Researcher: The target is bacteriophage Gp15 protein, from Bacillota: MFNVLLDKLPTEYEGFPIDSDFQTGIQLWQILEDETLSNYEKNEMCRELLFLDKDEEGNPIELPDIGVALKGVQWFLSEWYKDRTDGEDNSRVMDYDIDQWRIYSAFRTQYGINLNTDKLHFWEFMGLLNTLNECAFTRIAGIRQQKFTKNMSQDERKALKKIKERYALAEEEENSDADEEAIDTFMKYVKQGN

The starting nanobody is: QVQLQESGGGLVQAGGSLRLSCAVSGSTVSNYNMDWYRQAPGKQRELVASLSKSGKTDYADSVKGRFTITRDNAKNTVYLQMNSLKPEDTAVYYCHAWRLSGGYFPMFNQYWGQGTQVTVSS

The predicted pose of the binder on its target:
Amino acid sequence: MFNVLLDKLPTEYEGFPIDSDFQTGIQLWQILEDETLSNYEKNEMCRELLFLDKDEEGNPIELPDIGVALKGVQWFLSEWYKDRTDGEDNSRVMDYDIDQWRIYSAFRTQYGINLNTDKLHFWEFMGLLNTLNECAFTRIAGIRQQKFTKNMSQDERKALKKIKERYALAEEEENSDADEEAIDTFMKYVKQGN
Amino acid sequence: QVQLQESGGGLVQAGGSLRLSCAVSGSTVSNYNMDWYRQAPGKQRELVASLSKSGKTDYADSVKGRFTITRDNAKNTVYLQMNSLKPEDTAVYYCHAWRLSGGYFPMFNQYWGQGTQVTVSS
Repeated sequence: MFNVLLDKLPTEYEGFPIDSDFQTGIQLWQILEDETLSNYEKNEMCRELLFLDKDEEGNPIELPDIGVALKGVQWFLSEWYKDRTDGEDNSRVMDYDIDQWRIYSAFRTQYGINLNTDKLHFWEFMGLLNTLNECAFTRIAGIRQQKFTKNMSQDERKALKKIKERYALAEEEENSDADEEAIDTFMKYVKQGN
Repeated sequence: QVQLQESGGGLVQAGGSLRLSCAVSGSTVSNYNMDWYRQAPGKQRELVASLSKSGKTDYADSVKGRFTITRDNAKNTVYLQMNSLKPEDTAVYYCHAWRLSGGYFPMFNQYWGQGTQVTVSS
């Protein structure tokens, strides 16, 4: 039901004010992904990070119950887009630490936005991230997401497997120069007909 | 499409035992972090037990040593074994499941069951 062309970007959930800055959304993801934290720590840290404990005048306000809070976290992180259901695509396609400079540079060059200094609502950030023109970030994310298809030749499948291993997020090391050459080679072999 | 169905609640005497079940449908239980929460009347929900996707368990201090969370992947079910029950354990118990998923942009998904009443009489 939310439409960015008609509706204001939300700053509260069920009457509870939130910190809607894009960095809040990034930090929520990092907490949820941190395998050193217990489920309790993750859930409580997310509640405390998303929801404000003071109003604009500095008066303390009560945080929502954990049930409401976690529905709010899900809404804040996920409900700006409705393309996929849970469990349909589990491949991890980006990481805010590994891809930090690619994302930063893309926003700087394509939008004139400095993610290090500018304020940006998380939904606005995600909308812009989703609509980036082709760049190093989108190529690498696309490679991570690319599925093997029945129409691929054996050589195409081998090339795709090799480049996917190069950019895999688990146990992956950073190597930007080789990455660019591998991407260019792969793109020559992949059919462009979508 | 993912749904959680709790069962096993009821009335029990102090010192007794109950086992709560949370059947997961629409997905595989081992893909989720699983929690049990409880809510007494007029109070906020509180964590009782958690079982991470990797198998790490944590418990609230008030139930440690008395409650055990386990997972049966073959039955796609999570259990809360509650022993040495006390009247203060009286609450609605909720199963909670969550994980990170998604393709080009990741999603945080979380689900709650409808709850099952546990009443411990003195």

How does it sit?

Modeller: Structures and outcomes here are computed, with no experiment behind them. Numbering is sequential along each chain. The binder's CDR3 lies across target Trp29, Leu32, Gln74 and Trp80. CDR1 and CDR2 meet target Asn39, while the framework reaches target Tyr40, Asn43 and Asp65.

Researcher: The first step changes binder Ser52 to Lys and Tyr104 to Thr. The serine grazes target Asn39, and the tyrosine rests on target Ala141.

Modeller: Predicted binding is improved, making this the baseline. Lys52 hydrogen-bonds to the backbone of target Glu35 and Leu37, and Thr104 to target Gln145. Either replacement could be responsible.

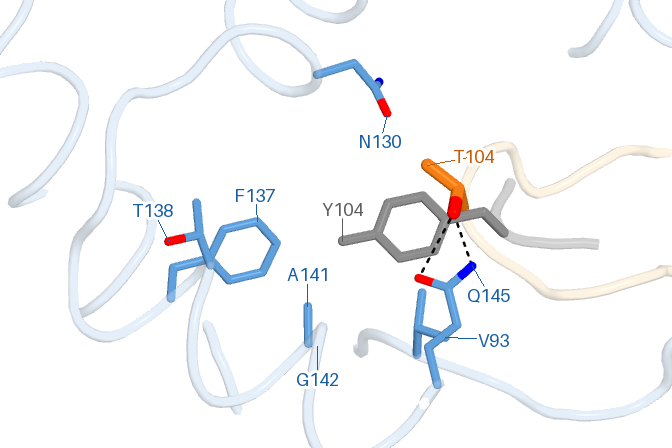
Tyr104 to Thr near target Ala141 and Gln145, with the old side chain gray, the new orange and target residues blue. Dashes in these pictures mark polar contacts in a single prediction; some don't hold up in repeat predictions, and the text doesn't count them.

Researcher: What about binder Leu100 to Trp? Leucine packs against target Trp29, Leu32 and Glu33.

Modeller: The modelled interaction gets weaker, so leucine stays. Tryptophan keeps those partners and adds target Glu172, but binder Gly103 and Thr104 lose their bonds to target Ser91 and Gln145. Its bulk may displace the loop.

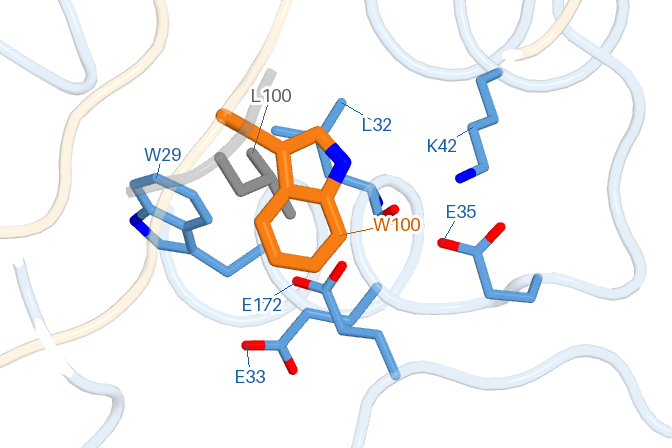
Leu100 to Trp beside target Trp29, Leu32 and Glu33.

Researcher: Next come binder Ser50 to Glu, Lys52 to Phe, Leu100 to Met and Phe105 to Ser. The old residues meet target Asn39, the Glu35 and Leu37 backbone, the Trp29 patch, and Trp80, respectively.

Modeller: Predicted binding is much weaker, and the baseline stands. Glu50 gains backbone partners, but Phe52 cannot make lysine's hydrogen bonds, Met100 loses target Glu33, and Ser105 offers target Trp80 little surface. Several of these could contribute.

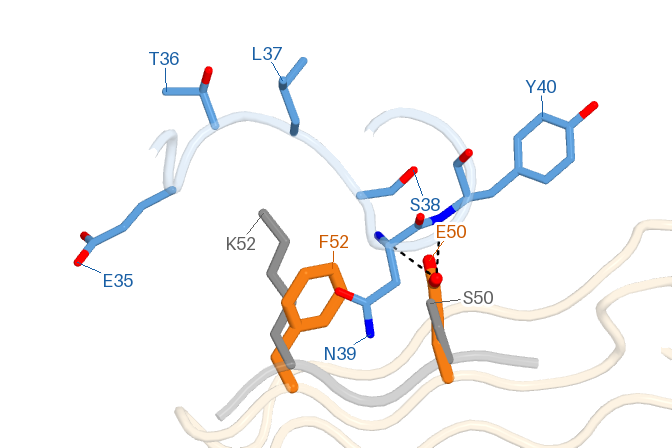
Lys52 to Phe and Ser50 to Glu along target Glu35 through Tyr40.

Researcher: And binder Trp98 to Gln? Its ring contacts target Leu32, Asn39 and Lys42.

Modeller: Predicted binding is stronger, and glutamine joins the baseline. It hydrogen-bonds to target Asn43, while binder Asn33 gains a bond to target Asn39. This polar spot probably suits an amide better than a bulky ring.

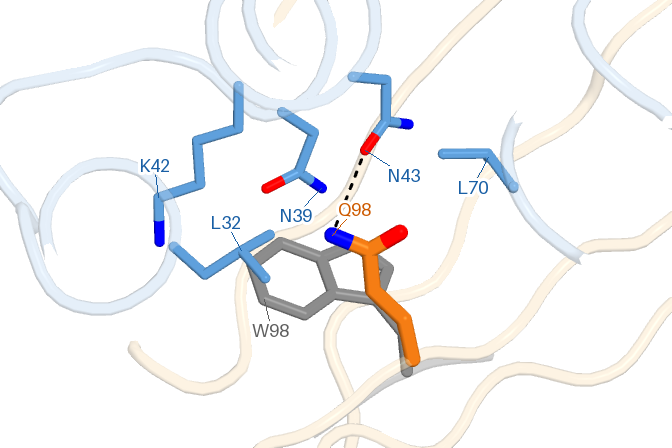
Trp98 to Gln near target Asn39, Lys42 and Asn43.

Researcher: Suppose we take binder Asn33 to Asp and Thr104 to Leu, which currently bond to target Asn39 and Gln145.

Modeller: Predicted binding is essentially unchanged, so neither is kept. Both trade hydrogen bonds for packing, and Asp33 lies near the like-charged target Glu35. Those bonds appear dispensable.

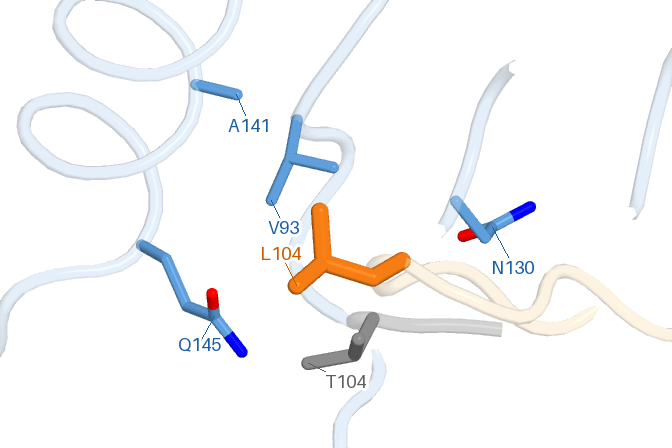
Thr104 to Leu near target Ala141 and Gln145.

Researcher: Now take binder Leu100 to Ile, Ser101 to Thr, Thr104 to Leu and Gln110 to Asn. In order, they cover the target's Trp29 patch, brush its Asp86 loop, bond to its Gln145, and lie along its Leu70, Lys71 and Gln74.

Modeller: The modelled interaction gets stronger, and all four enter the baseline. Ile100 keeps leucine's partners, Thr101 stays peripheral, and Leu104 settles on target Val93. Asn110 adds hydrogen bonds to target Leu70, Lys71 and Gln74. A closer fit is plausible, but no single replacement can take credit.

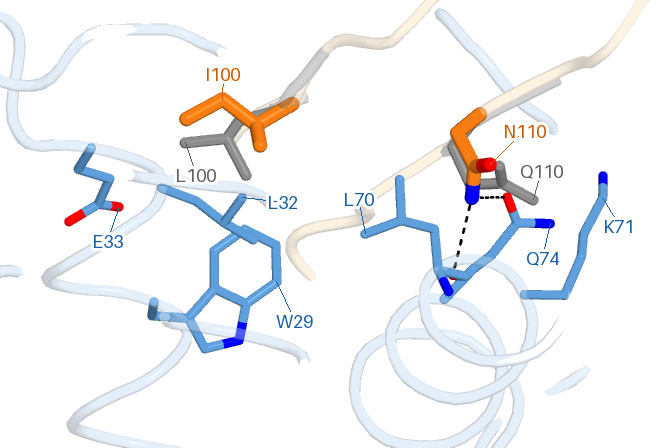
Gln110 to Asn and Leu100 to Ile, with target Leu70, Gln74, Trp29 and Leu32.

Researcher: How do binder Phe105 to His and Asn110 to Leu fare? The ring sits against target Trp80, Tyr81 and Asn130, and the amide bonds to target Leu70 and Gln74.

Modeller: They reduce predicted binding and are dropped. His105 keeps its neighbours and bonds to target Asn130, while Leu110 packs without hydrogen bonds. The cost may lie in those lost bonds or in a more polar ring among aromatics.

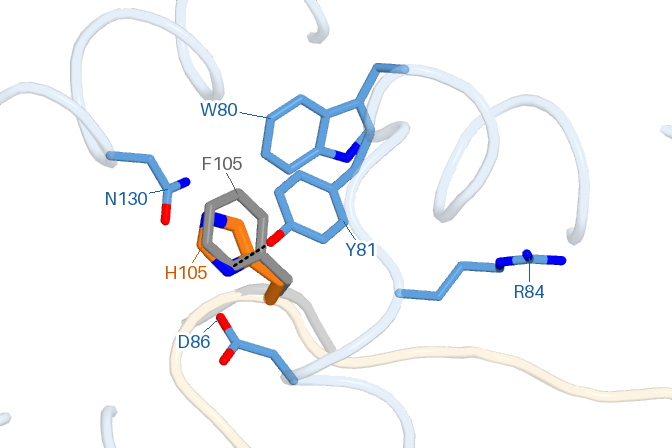
Phe105 to His beside target Trp80, Tyr81 and Asn130.

Researcher: Consider binder Asp35 to Glu, Phe105 to Thr, Phe108 to Gln and Asn110 to Glu. Asp35 bonds to target Asn39 and Asn110 to target Gln74. Phe105 meets target Trp80, and Phe108 target Trp29, Leu32 and Val73.

Modeller: Predicted binding is greatly reduced, leaving the baseline in place. No reliable pose emerges, so the new contacts are unknown. Removing both rings from hydrophobic sites is a possible cause.

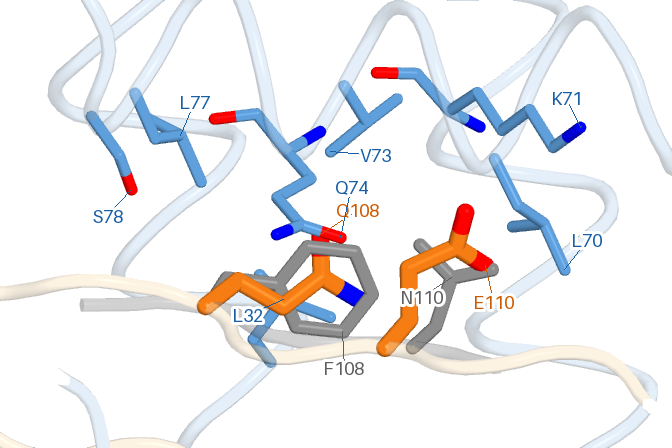
Phe108 to Gln and Asn110 to Glu near target Leu32, Leu70, Val73 and Gln74.

Researcher: What of binder Asp58 to Leu and Gly102 to Lys? The aspartate skims target Ser38, and the glycine pairs backbones with target Asp89.

Modeller: The modelled interaction holds about steady, and we keep neither. Leu58 reaches target Tyr40. Lys102 forms a salt bridge with target Glu171, perhaps offset by repulsion from target Arg92.

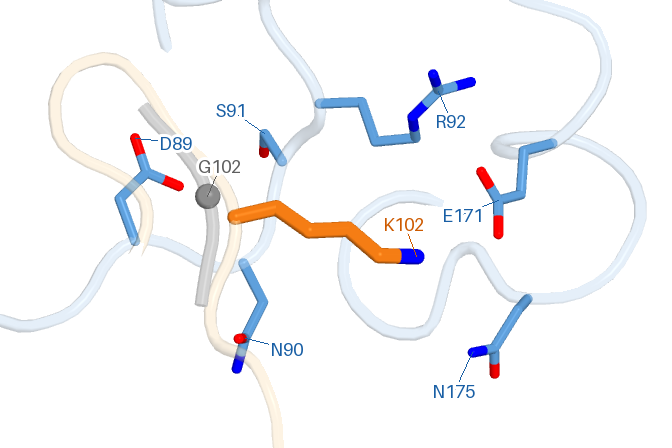
Gly102 to Lys near target Asp89, Arg92 and Glu171.

Researcher: Then binder Leu51 to Val, at the fringe of target Asn39, and Asn110 to Ser, where the amide bonds to target Leu70 and Gln74?

Modeller: Predicted binding hardly moves, so the baseline remains. Val51 is equally marginal. Ser110 keeps its backbone bonds to target Lys71 and Gln74, suggesting the amide's own bonds are optional.

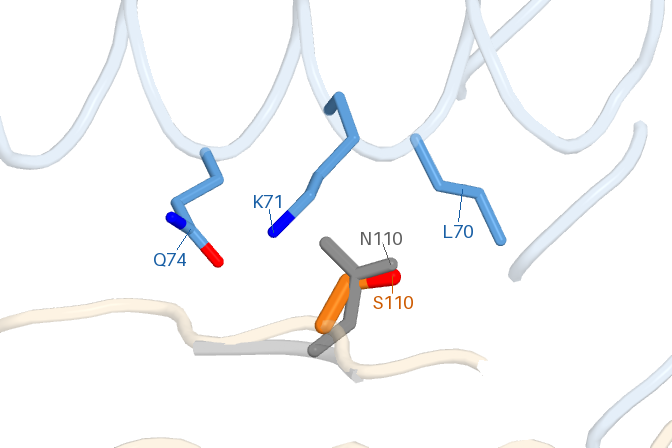
Asn110 to Ser beside target Leu70, Lys71 and Gln74.

Researcher: Binder Ser50 lies against target Asn39. What does Ser50 to Tyr do?

Modeller: It leaves predicted binding about the same, and serine stays. The ring also reaches target Ser38, so there seems to be room but little reward for filling it.

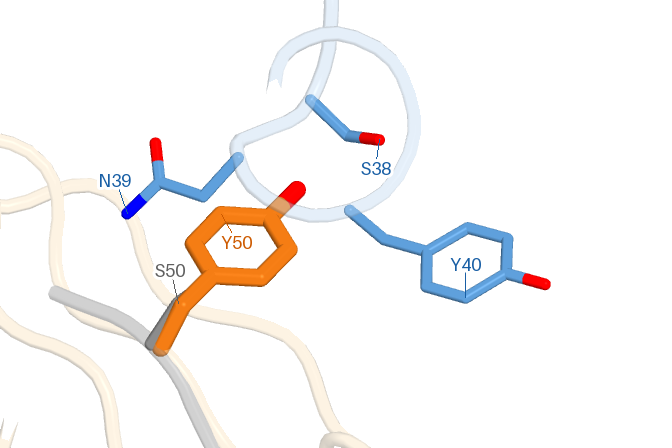
Ser50 to Tyr near target Ser38, Asn39 and Tyr40.

Researcher: Another step combines binder Asp35 to Asn, Leu104 to Val, Phe108 to Arg and Tyr111 to Phe. The originals touch target Asn39, Val93, the Trp29 patch and, faintly, Lys71, respectively.

Modeller: The modelled interaction gets far weaker, and the set is discarded. The pose is too uncertain to assign contacts. A charge in Phe108's hydrophobic site is a suspect, though it is not tested alone.

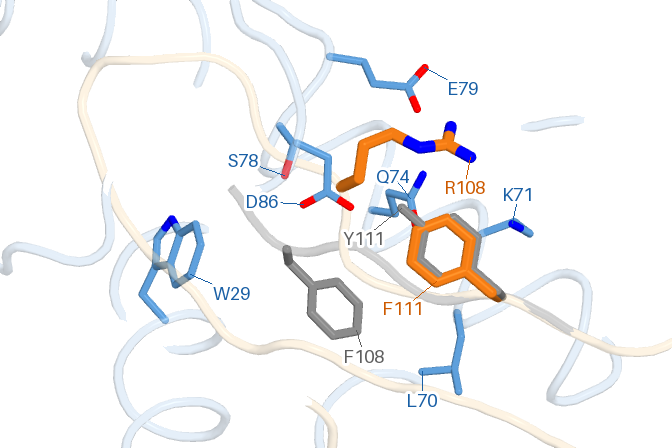
Phe108 to Arg and Tyr111 to Phe, laid onto the earlier design's pose near target Trp29, Lys71 and Gln74.

Researcher: How about binder Asp35 to Leu, Ser50 to Gly, Asp58 to Ser and Ile100 to Ser? The first two contact target Asn39, the third skims target Ser38, and isoleucine covers the target's Trp29 patch.

Modeller: Predicted binding is weaker, so none carries forward. Leu35 cannot hydrogen-bond, and Gly50 and Ser58 make no lasting contact. Ser100 bonds to target Glu33 but leaves target Trp29, as does binder Phe108. Thinner hydrophobic packing may contribute.

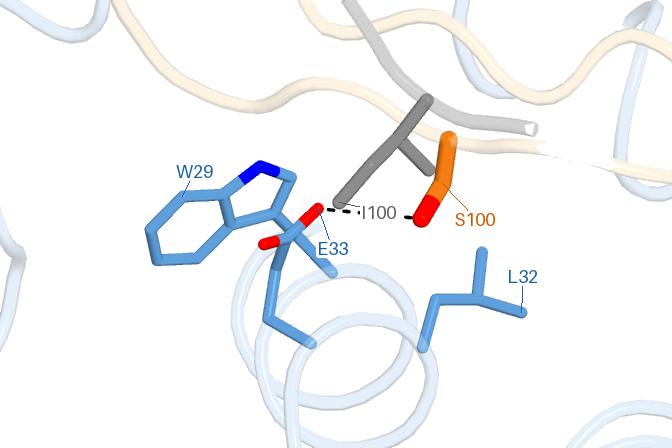
Ile100 to Ser beside target Trp29, Leu32 and Glu33.

Researcher: And binder Asp35 to Asn, Ser50 to Asn, Pro106 to Ser and Tyr111 to Lys? The first two meet target Asn39, proline rests on target Trp29, and tyrosine brushes target Lys71.

Modeller: Here predicted binding is reduced, and the baseline holds. Both asparagines bond to target Asn39, Ser106 still touches target Trp29, and Lys111 finds no stable partner. Binder Phe108 and Asn110 lose backbone bonds, perhaps because the loop loosens without proline.

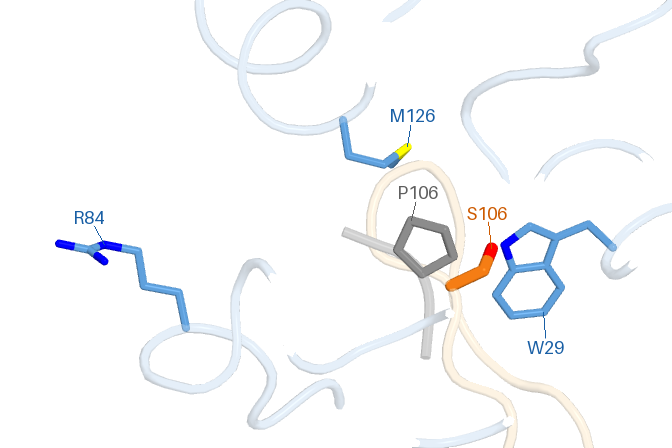
Pro106 to Ser near target Trp29 and Arg84.

Researcher: What happens with binder Asp58 to Asn, at the edge of target Ser38, and Gly103 to Arg, where glycine pairs backbones with target Ser91?

Modeller: Predicted binding drops sharply, so both are set aside. Asn58 remains marginal. Arg103 forms a salt bridge with target Asp89, but loses the backbone pairing and approaches positively charged target Lys147. Since position 58 tolerated leucine, arginine is the likelier cause.

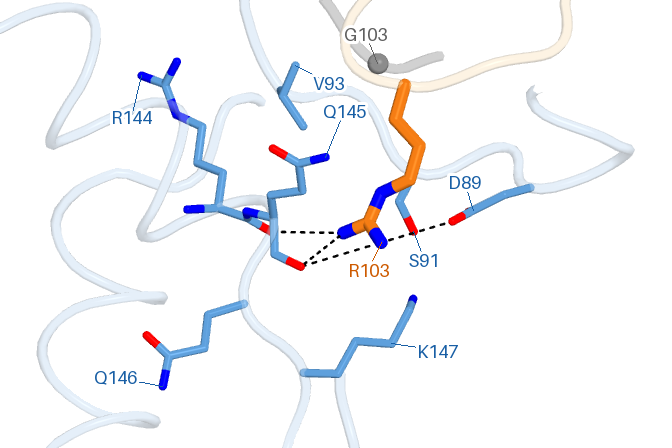
Gly103 to Arg near target Asp89, Ser91 and Lys147.

Researcher: And binder Asp58 to Glu alone, starting from that faint contact with target Ser38?

Modeller: Predicted binding is effectively unchanged, and aspartate stays. The longer chain hydrogen-bonds to target Ser38, but this peripheral bond seems worth little.

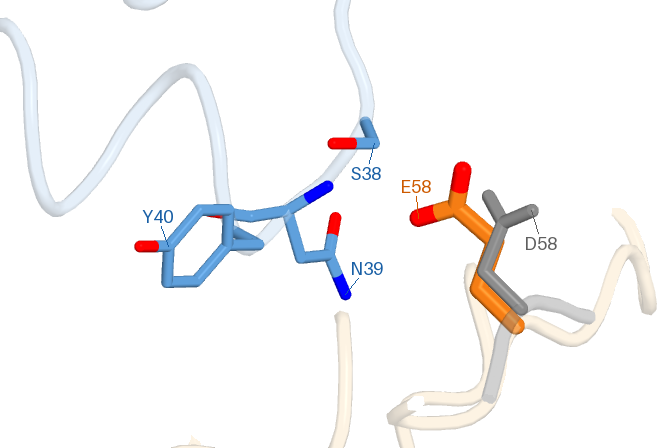
Asp58 to Glu beside target Ser38, Asn39 and Tyr40.

Researcher: Which design is best overall?

Modeller: The baseline from step six, carrying Lys52, Gln98, Ile100, Thr101, Leu104 and Asn110. Its predicted binding is far stronger than the start's, with a confidently modelled interface: QVQLQESGGGLVQAGGSLRLSCAVSGSTVSNYNMDWYRQAPGKQRELVASLKKSGKTDYADSVKGRFTITRDNAKNTVYLQMNSLKPEDTAVYYCHAQRITGGLFPMFNNYWGQGTQVTVSS

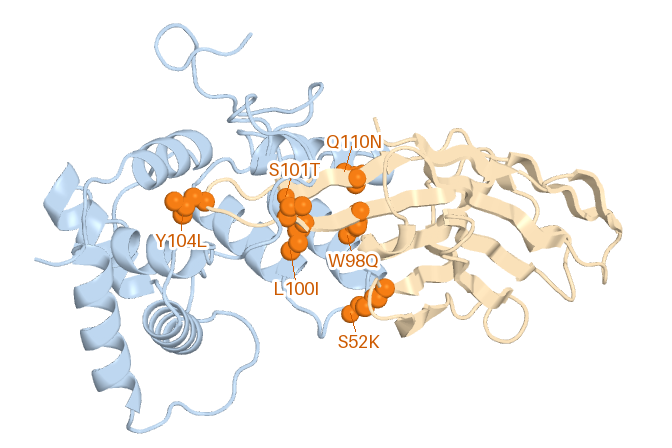
The whole final complex, target pale blue and binder pale orange, with side chains that differ from the start as orange spheres.

Researcher: So what does this target want?

Modeller: The predictions favor hydrophobic CDR3 side chains: Ile100, Pro106 and Phe108 around target Trp29, and Phe105 against target Trp80. They favor polar partners nearby, with Gln98 at target Asn43, Asp35 at target Asn39, and Lys52 at the backbone of target Glu35 and Leu37. Backbone bonds also appear important, favoring glycine at binder position 103 and a small polar residue at 110. Binder positions 50 and 58 look tolerant.

They argue against tryptophan at binder positions 98 and 100 and, less certainly because the replacements came in groups, against arginine at 103 or polar side chains at 105 and 108.